Client: A tyrosine on one of the target's strands stands out at this site, amid a largely hydrophobic patch. The target is a DUF1439 domain-containing protein from Pasteurellaceae, possibly just one domain of it: MKLLHKLSLLLLIIFPMTTQASPLSISEQEINQYLATRLAEKVPLQDSLGVPGLFQLDYKLSDLYTKVGQTDEKVVDISGIIDSLLQIKGKEYQVKLNINMDTLPFYDMEKGALFLKNVRLKNWNATPEKYQNELQVFLPIIANSLTNILNSHPVYTLDERKTKESLVKKFGKHIIVEKGHIHLETNIF

The starting design is a 66-residue minibinder: SFERFYQYVQRFLEAAERNGNPEDADLARRLLRIMEKEMRGEELDDEELIGFLPLGLRILEIVKQQ

Computed backbone of the complex, before any changes:
Amino acid sequence: MKLLHKLSLLLLIIFPMTTQASPLSISEQEINQYLATRLAEKVPLQDSLGVPGLFQLDYKLSDLYTKVGQTDEKVVDISGIIDSLLQIKGKEYQVKLNINMDTLPFYDMEKGALFLKNVRLKNWNATPEKYQNELQVFLPIIANSLTNILNSHPVYTLDERKTKESLVKKFGKHIIVEKGHIHLETNIF
Amino acid sequence: SFERFYQYVQRFLEAAERNGNPEDADLARRLLRIMEKEMRGEELDDEELIGFLPLGLRILEIVKQQ
């Protein structure tokens, strides 16, 4: 019965491995792609707008940059640059707005879904600096727009058709935010 | 029109003062100063020209949320 004994030992080794589900991991690169996609669906990343006879504004959102877990606050940092050309009353202004915000990852157990919540302004600057007081007025508009986008769409929704993700939804308890990625941890047993 | 928007901002300022909202009132005062200068035919400086659109959009956003 040597073969049956070896097979039984192998099954015992494999069996414990199947009861310890690995946490689902989402990288900061995946979060950055999610954010770029959601922004493009709601607001063109580059557009022209204006009122005839009053002004024209050409803008471009660039350098979208996302970092995860860089501090003990366990947040997702979001940075972007808005380059704008304003034409008004026959004058032309080139302005750049550099914005750094953060959000708090949140796992909704009922939905089996990861969201980004609680958008906060961290740092910002304007170029040229002398326009900082005037451009500061845009910041709540930008933060509110991002908040609405992030509230409307989860970063990831567990797919119950996949065996691993069904187990994660059933037994998932909390997220762990690490440098560069977010894990959903299960505690089976 | 410019004149209709000017009256709109005046009403927004009156409401902000009545409700004790100093941040909203400051936005409206800043915008009204720019618009009044334009109505007098005075030349607007760079800061005033750049500031007009953010102030206008911010006030419109605040009203939309009410």

How do they meet?

Consultant: That tyrosine is the target's Y93. The binder's third helix runs from there past target Y131 and along a helix bearing V137, F138 and I141. These structures and outcomes come from a structure prediction model, so real binding may differ. Each step is compared with the best design so far, the parent sequence.

Client: What happens with R to S at position 30 and L to Y at position 57?

Consultant: Together they are expected to hurt. In the binder's second helix, S30 loses the hydrogen bond that R30 makes to the backbone of target N133. In the third, Y57 rests on target F138 as the leucine does, while binder L53 gains contact with target L57. The lost bond may be the cost, but the substitutions are not separated here. Neither is kept.

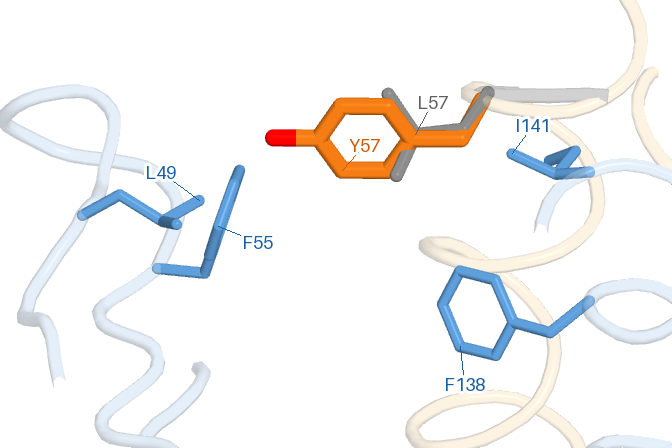
L to Y at position 57 is shown near target L49, F55, F138 and I141, with the old side chain gray, the new one orange and target residues blue. Throughout, dashed lines are the polar contacts of just the one model drawn; the description keeps to bonds found in a majority of the models.

Client: And L to K at position 57?

Consultant: It is predicted to weaken binding greatly, and the binder has no reliable placement. Lysine probably brings a charge into the greasy surroundings of target F138, where shedding water is costly.

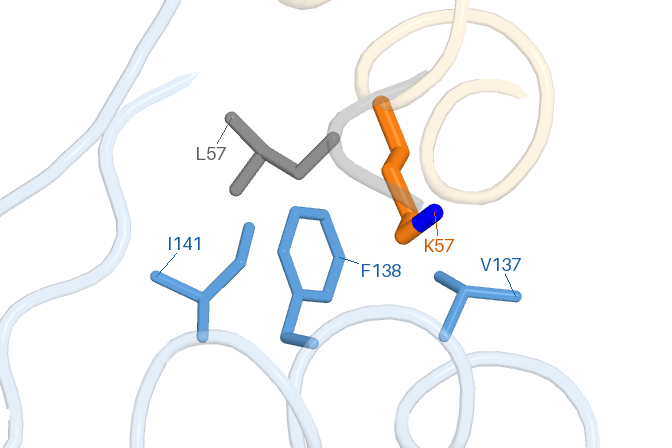
L to K at position 57 is shown with target V137, F138 and I141.

Client: What about I to L at position 50?

Consultant: The modelled interaction gets much weaker. Binder I50, in the third helix, nestles against target Y93, Y131 and L135. Leucine keeps the tyrosines but trades L135 for V95. Binder D46 and L49 gain contacts with target K91, while binder E47 ends up near the like-charged target E134. Since the two side chains differ only in branching, this spot seems to select for shape.

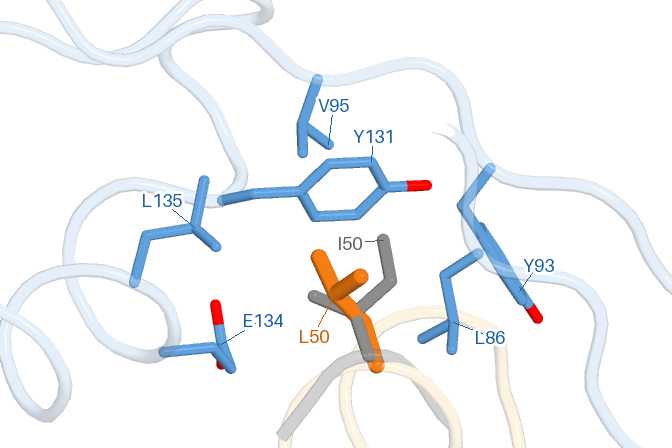
I to L at position 50 is shown with target Y93, V95, Y131 and L135.

Client: How does L to Q at position 57 fare?

Consultant: It is about level by the score, so leucine stays. Glutamine keeps the contact with target F138 and also reaches I141. A neutral polar group is evidently tolerated, which supports charge as the trouble with lysine.

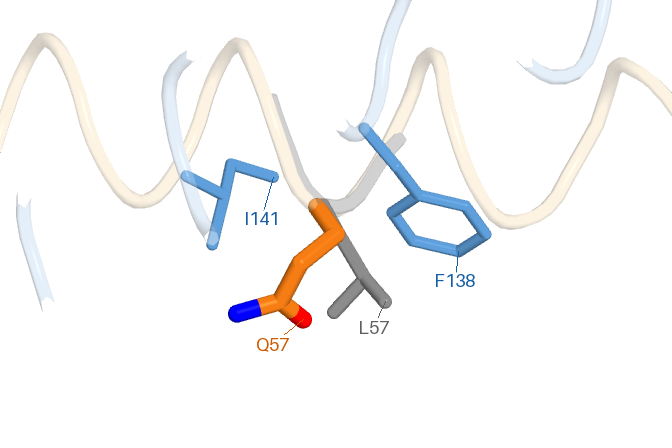
L to Q at position 57 is shown with target F138 and I141.

Client: And L to I at position 49?

Consultant: This variant is expected to be a weaker binder. The binder's L49, also in the third helix, lies against target I88, K89 and Y93. Isoleucine loses K89, perhaps because branching next to the backbone changes its reach. A new salt bridge between binder D46 and target K130 does not make up the difference.

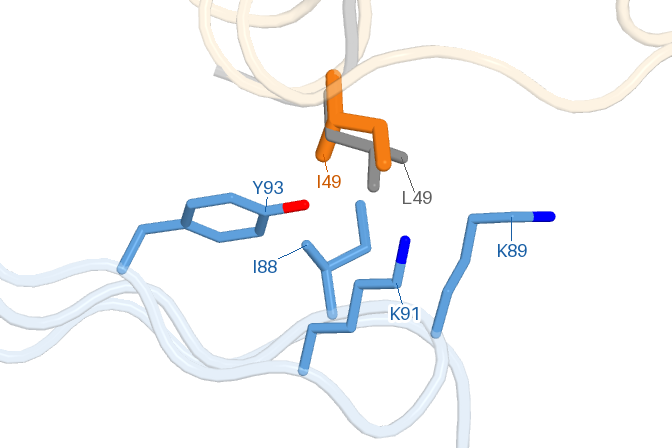
L to I at position 49 is shown with target I88, K89, K91 and Y93.

Client: What does E to M at position 43 do?

Consultant: Predicted binding is essentially unchanged, and the parent sequence stands. E43, in a binder loop, forms a salt bridge with target K91, whereas methionine finds no lasting partner. The bridge appears dispensable, as charge pairs exposed to water often are.

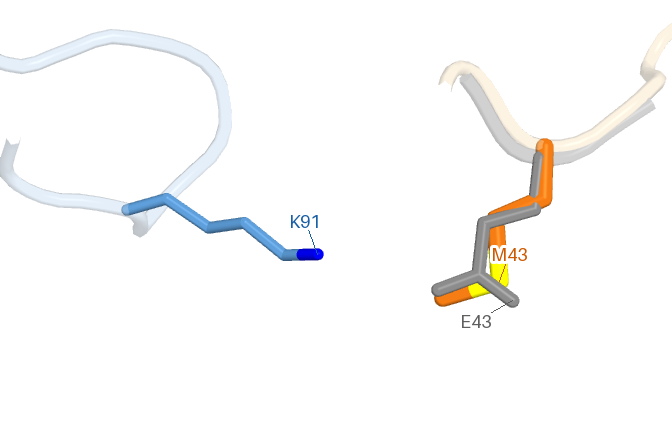
E to M at position 43 is shown with target K91.

Client: What about I to R at position 50?

Consultant: It is expected to hurt badly, leaving no dependable model of the complex. A long, charged arginine is probably a poor match for the hollow between target Y93, Y131 and L135, where even leucine falls short.

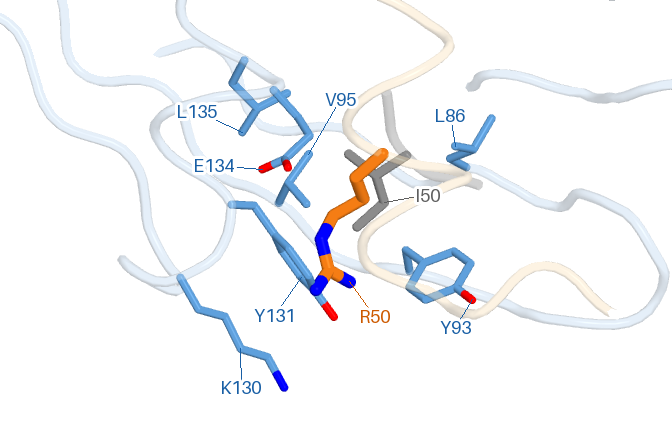
I to R at position 50 is overlaid on the earlier design's pose, with target Y93, Y131 and L135.

Client: And L to V at position 49?

Consultant: That is inferior by the score. Valine touches only target Y93, giving up I88 and K89, although binder D46 again pairs with target K130. As with isoleucine, a side chain that branches early seems unable to cover what leucine covers.

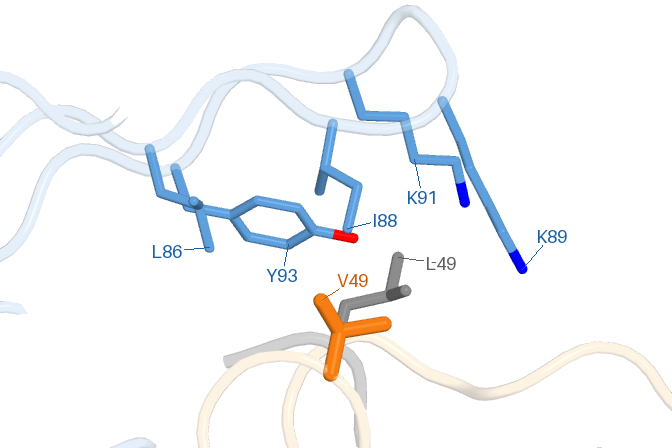
L to V at position 49 is shown with target I88, K89, K91 and Y93.

Client: Suppose E to L at position 47 comes with L to F at position 49?

Consultant: The pair is predicted to weaken binding sharply, and the docking becomes uncertain. In the parent sequence, binder E47 lies against target Y131 and E134. Leucine may suit that partly polar edge poorly, or phenylalanine may crowd target I88 and Y93. Neither substitution appears alone, so the blame cannot be assigned.

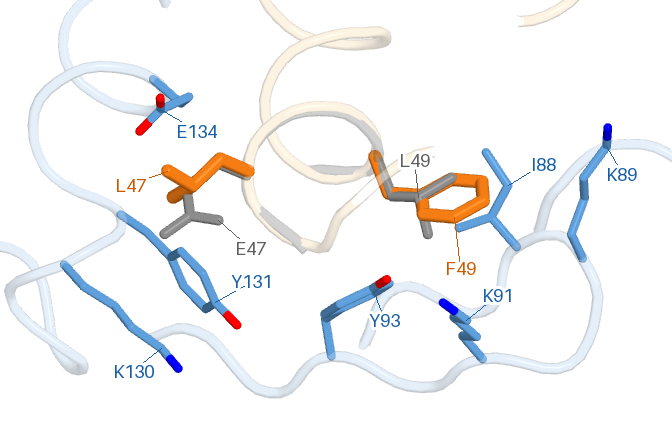
E to L at position 47 and L to F at position 49 are shown with target I88, Y93, Y131 and E134.

Client: How about D to W at position 46?

Consultant: The modelled interaction gets far weaker, with no convincing arrangement of the chains. Binder D46, early in the third helix, hydrogen-bonds to target Y93 and sits against both Y93 and Y131. Tryptophan cannot accept a hydrogen bond as aspartate does, and is probably too bulky between those rings.

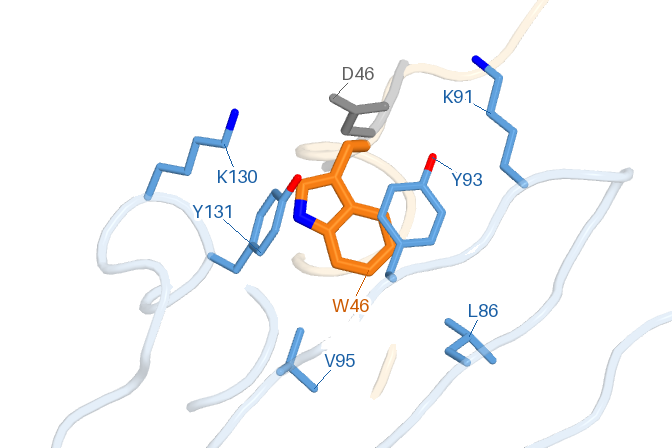
D to W at position 46 is overlaid on the earlier design's pose, with target K91, Y93 and Y131.

Client: And R to G at position 58?

Consultant: It is expected to be a much weaker binder, with no settled position on the target. Binder R58, further along the third helix, stretches over target V137, P140 and I141. Glycine removes that cover entirely and may also loosen the helix.

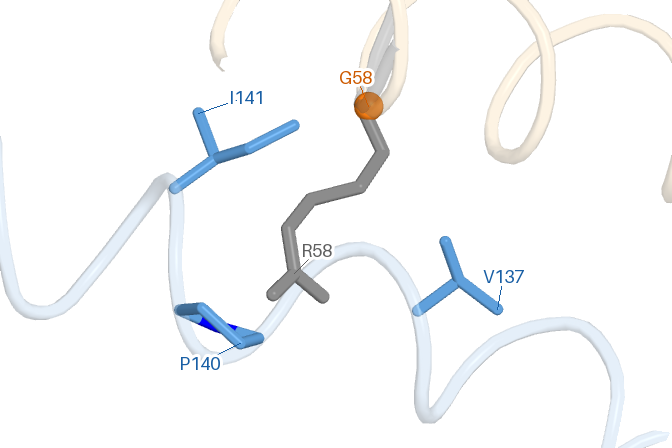
R to G at position 58 is overlaid on the earlier design's pose, with target V137, P140 and I141.

Client: What about R to L at position 58?

Consultant: It is far inferior by the score, and the placement is again unreliable. Leucine is hydrophobic and favors helices, so those qualities are not enough. Arginine's advantage may be its length, laying a carbon chain across target V137, P140 and I141 while its charged tip stays in water.

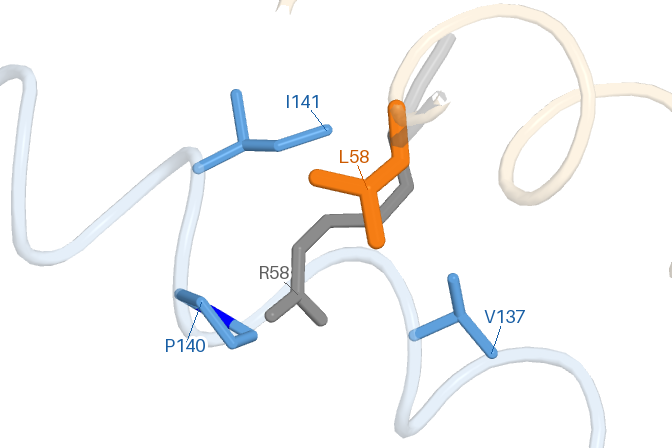
R to L at position 58 is overlaid on the earlier design's pose, with target V137, P140 and I141.

Client: And I to R at position 50 together with R to I at position 58?

Consultant: This combination is expected to hurt severely, and it yields no trustworthy complex. It alters both the side chain beside target Y93 and the one over target P140. Arginine at 50 is already very damaging alone, so this step says little about isoleucine at 58.

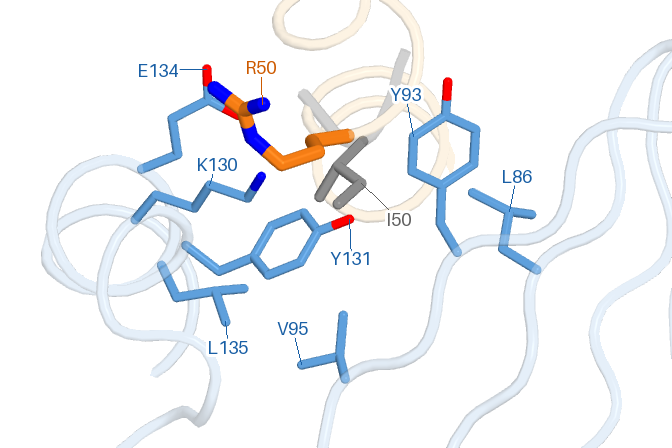
I to R at position 50, one of this step's substitutions, is shown with target Y93, Y131 and L135.

Client: What happens with L to Y at position 27?

Consultant: It is expected to help, and the variant becomes the parent sequence. This position in the binder's second helix touches target V137 both before and after. The broad ring may cover the valine better, though the unchanged partner leaves the gain unexplained.

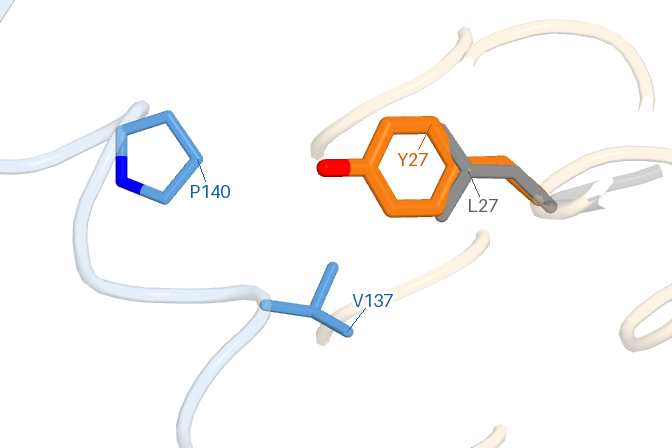
L to Y at position 27 is shown with target V137 and P140.

Client: And S to M at position 1 with G to S at position 56?

Consultant: The modelled interaction gets stronger, and both are carried forward with Y27. Neither the binder's first residue nor position 56 contacts the target consistently, before or after, but binder E61 now rests against target N144. Serine might steady the third helix relative to glycine. That is only an inference, and neither substitution can be credited separately.

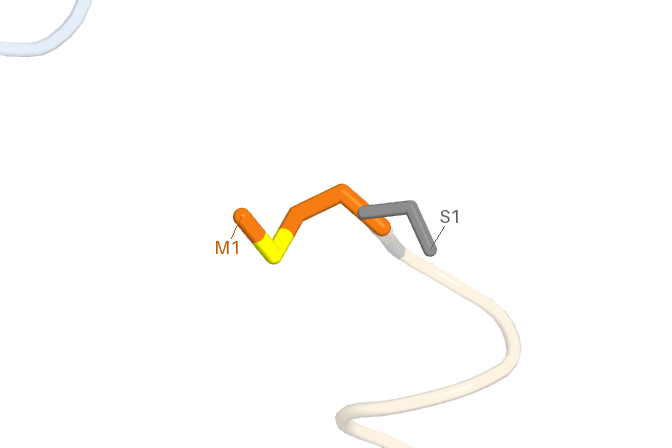
S to M at position 1 is shown, with no target residue near enough to be drawn.

Client: What does L to A at position 53 do?

Consultant: It is predicted to strengthen binding and is kept. In the parent sequence, binder L53 touches target F55, L57 and F138, while alanine touches F55 and L86. Binder F2 and F5, in the first helix, now meet target L54, and binder L49 reaches target K91, although E61 loses its packing against target N144. A smaller side chain in the middle of the third helix may let the binder settle differently and bring its first helix into play.

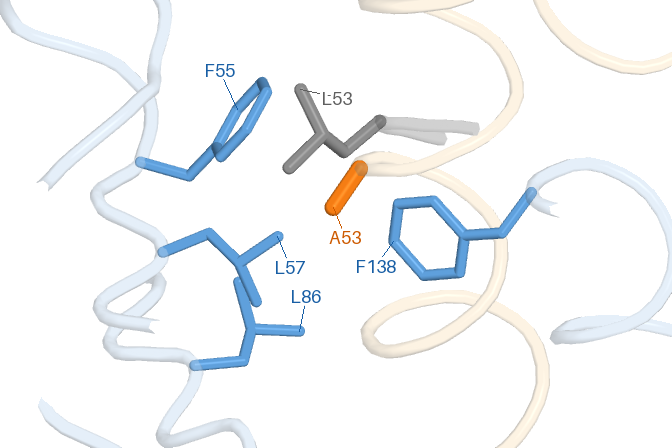
L to A at position 53 is shown with target F55, L57, L86 and F138.

Client: Which design comes out best overall?

Consultant: This last one, which is far superior to the start by the score and has a confidently predicted interface. It carries M1, Y27, A53 and S56: MFERFYQYVQRFLEAAERNGNPEDADYARRLLRIMEKEMRGEELDDEELIGFAPLSLRILEIVKQQ

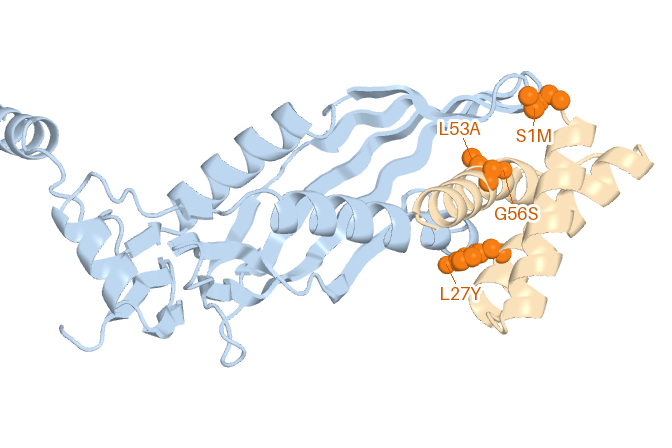
The whole final complex is shown, with the target pale blue, the binder pale orange and side chains that differ from the start as orange spheres.

Client: So what does this target want from a binder?

Consultant: The predictions favor a closely fitted third helix. Around target Y93, they favor a small hydrogen-bond acceptor at binder position 46, leucine at 49 and isoleucine at 50. Across target V137, P140 and I141, they favor a long arginine at 58, with tyrosine at 27 also meeting V137. They prefer a small alanine at 53, and M1 and S56 as a pair. In the final model, binder M1, F2, F5 and F52 gather around target L54, and binder L57 lies against target L49 and F55, though these contacts are not probed individually.

Binder position 43 tolerates losing its salt bridge, and 57 accepts neutral glutamine. The predictions disfavor positive charge at 50 or 57, a bulky ring at 46, early branching at 49, and glycine or leucine at 58. Even exchanging leucine and isoleucine is expected to hurt at 49 and 50, so shape appears to matter there as well as hydrophobicity.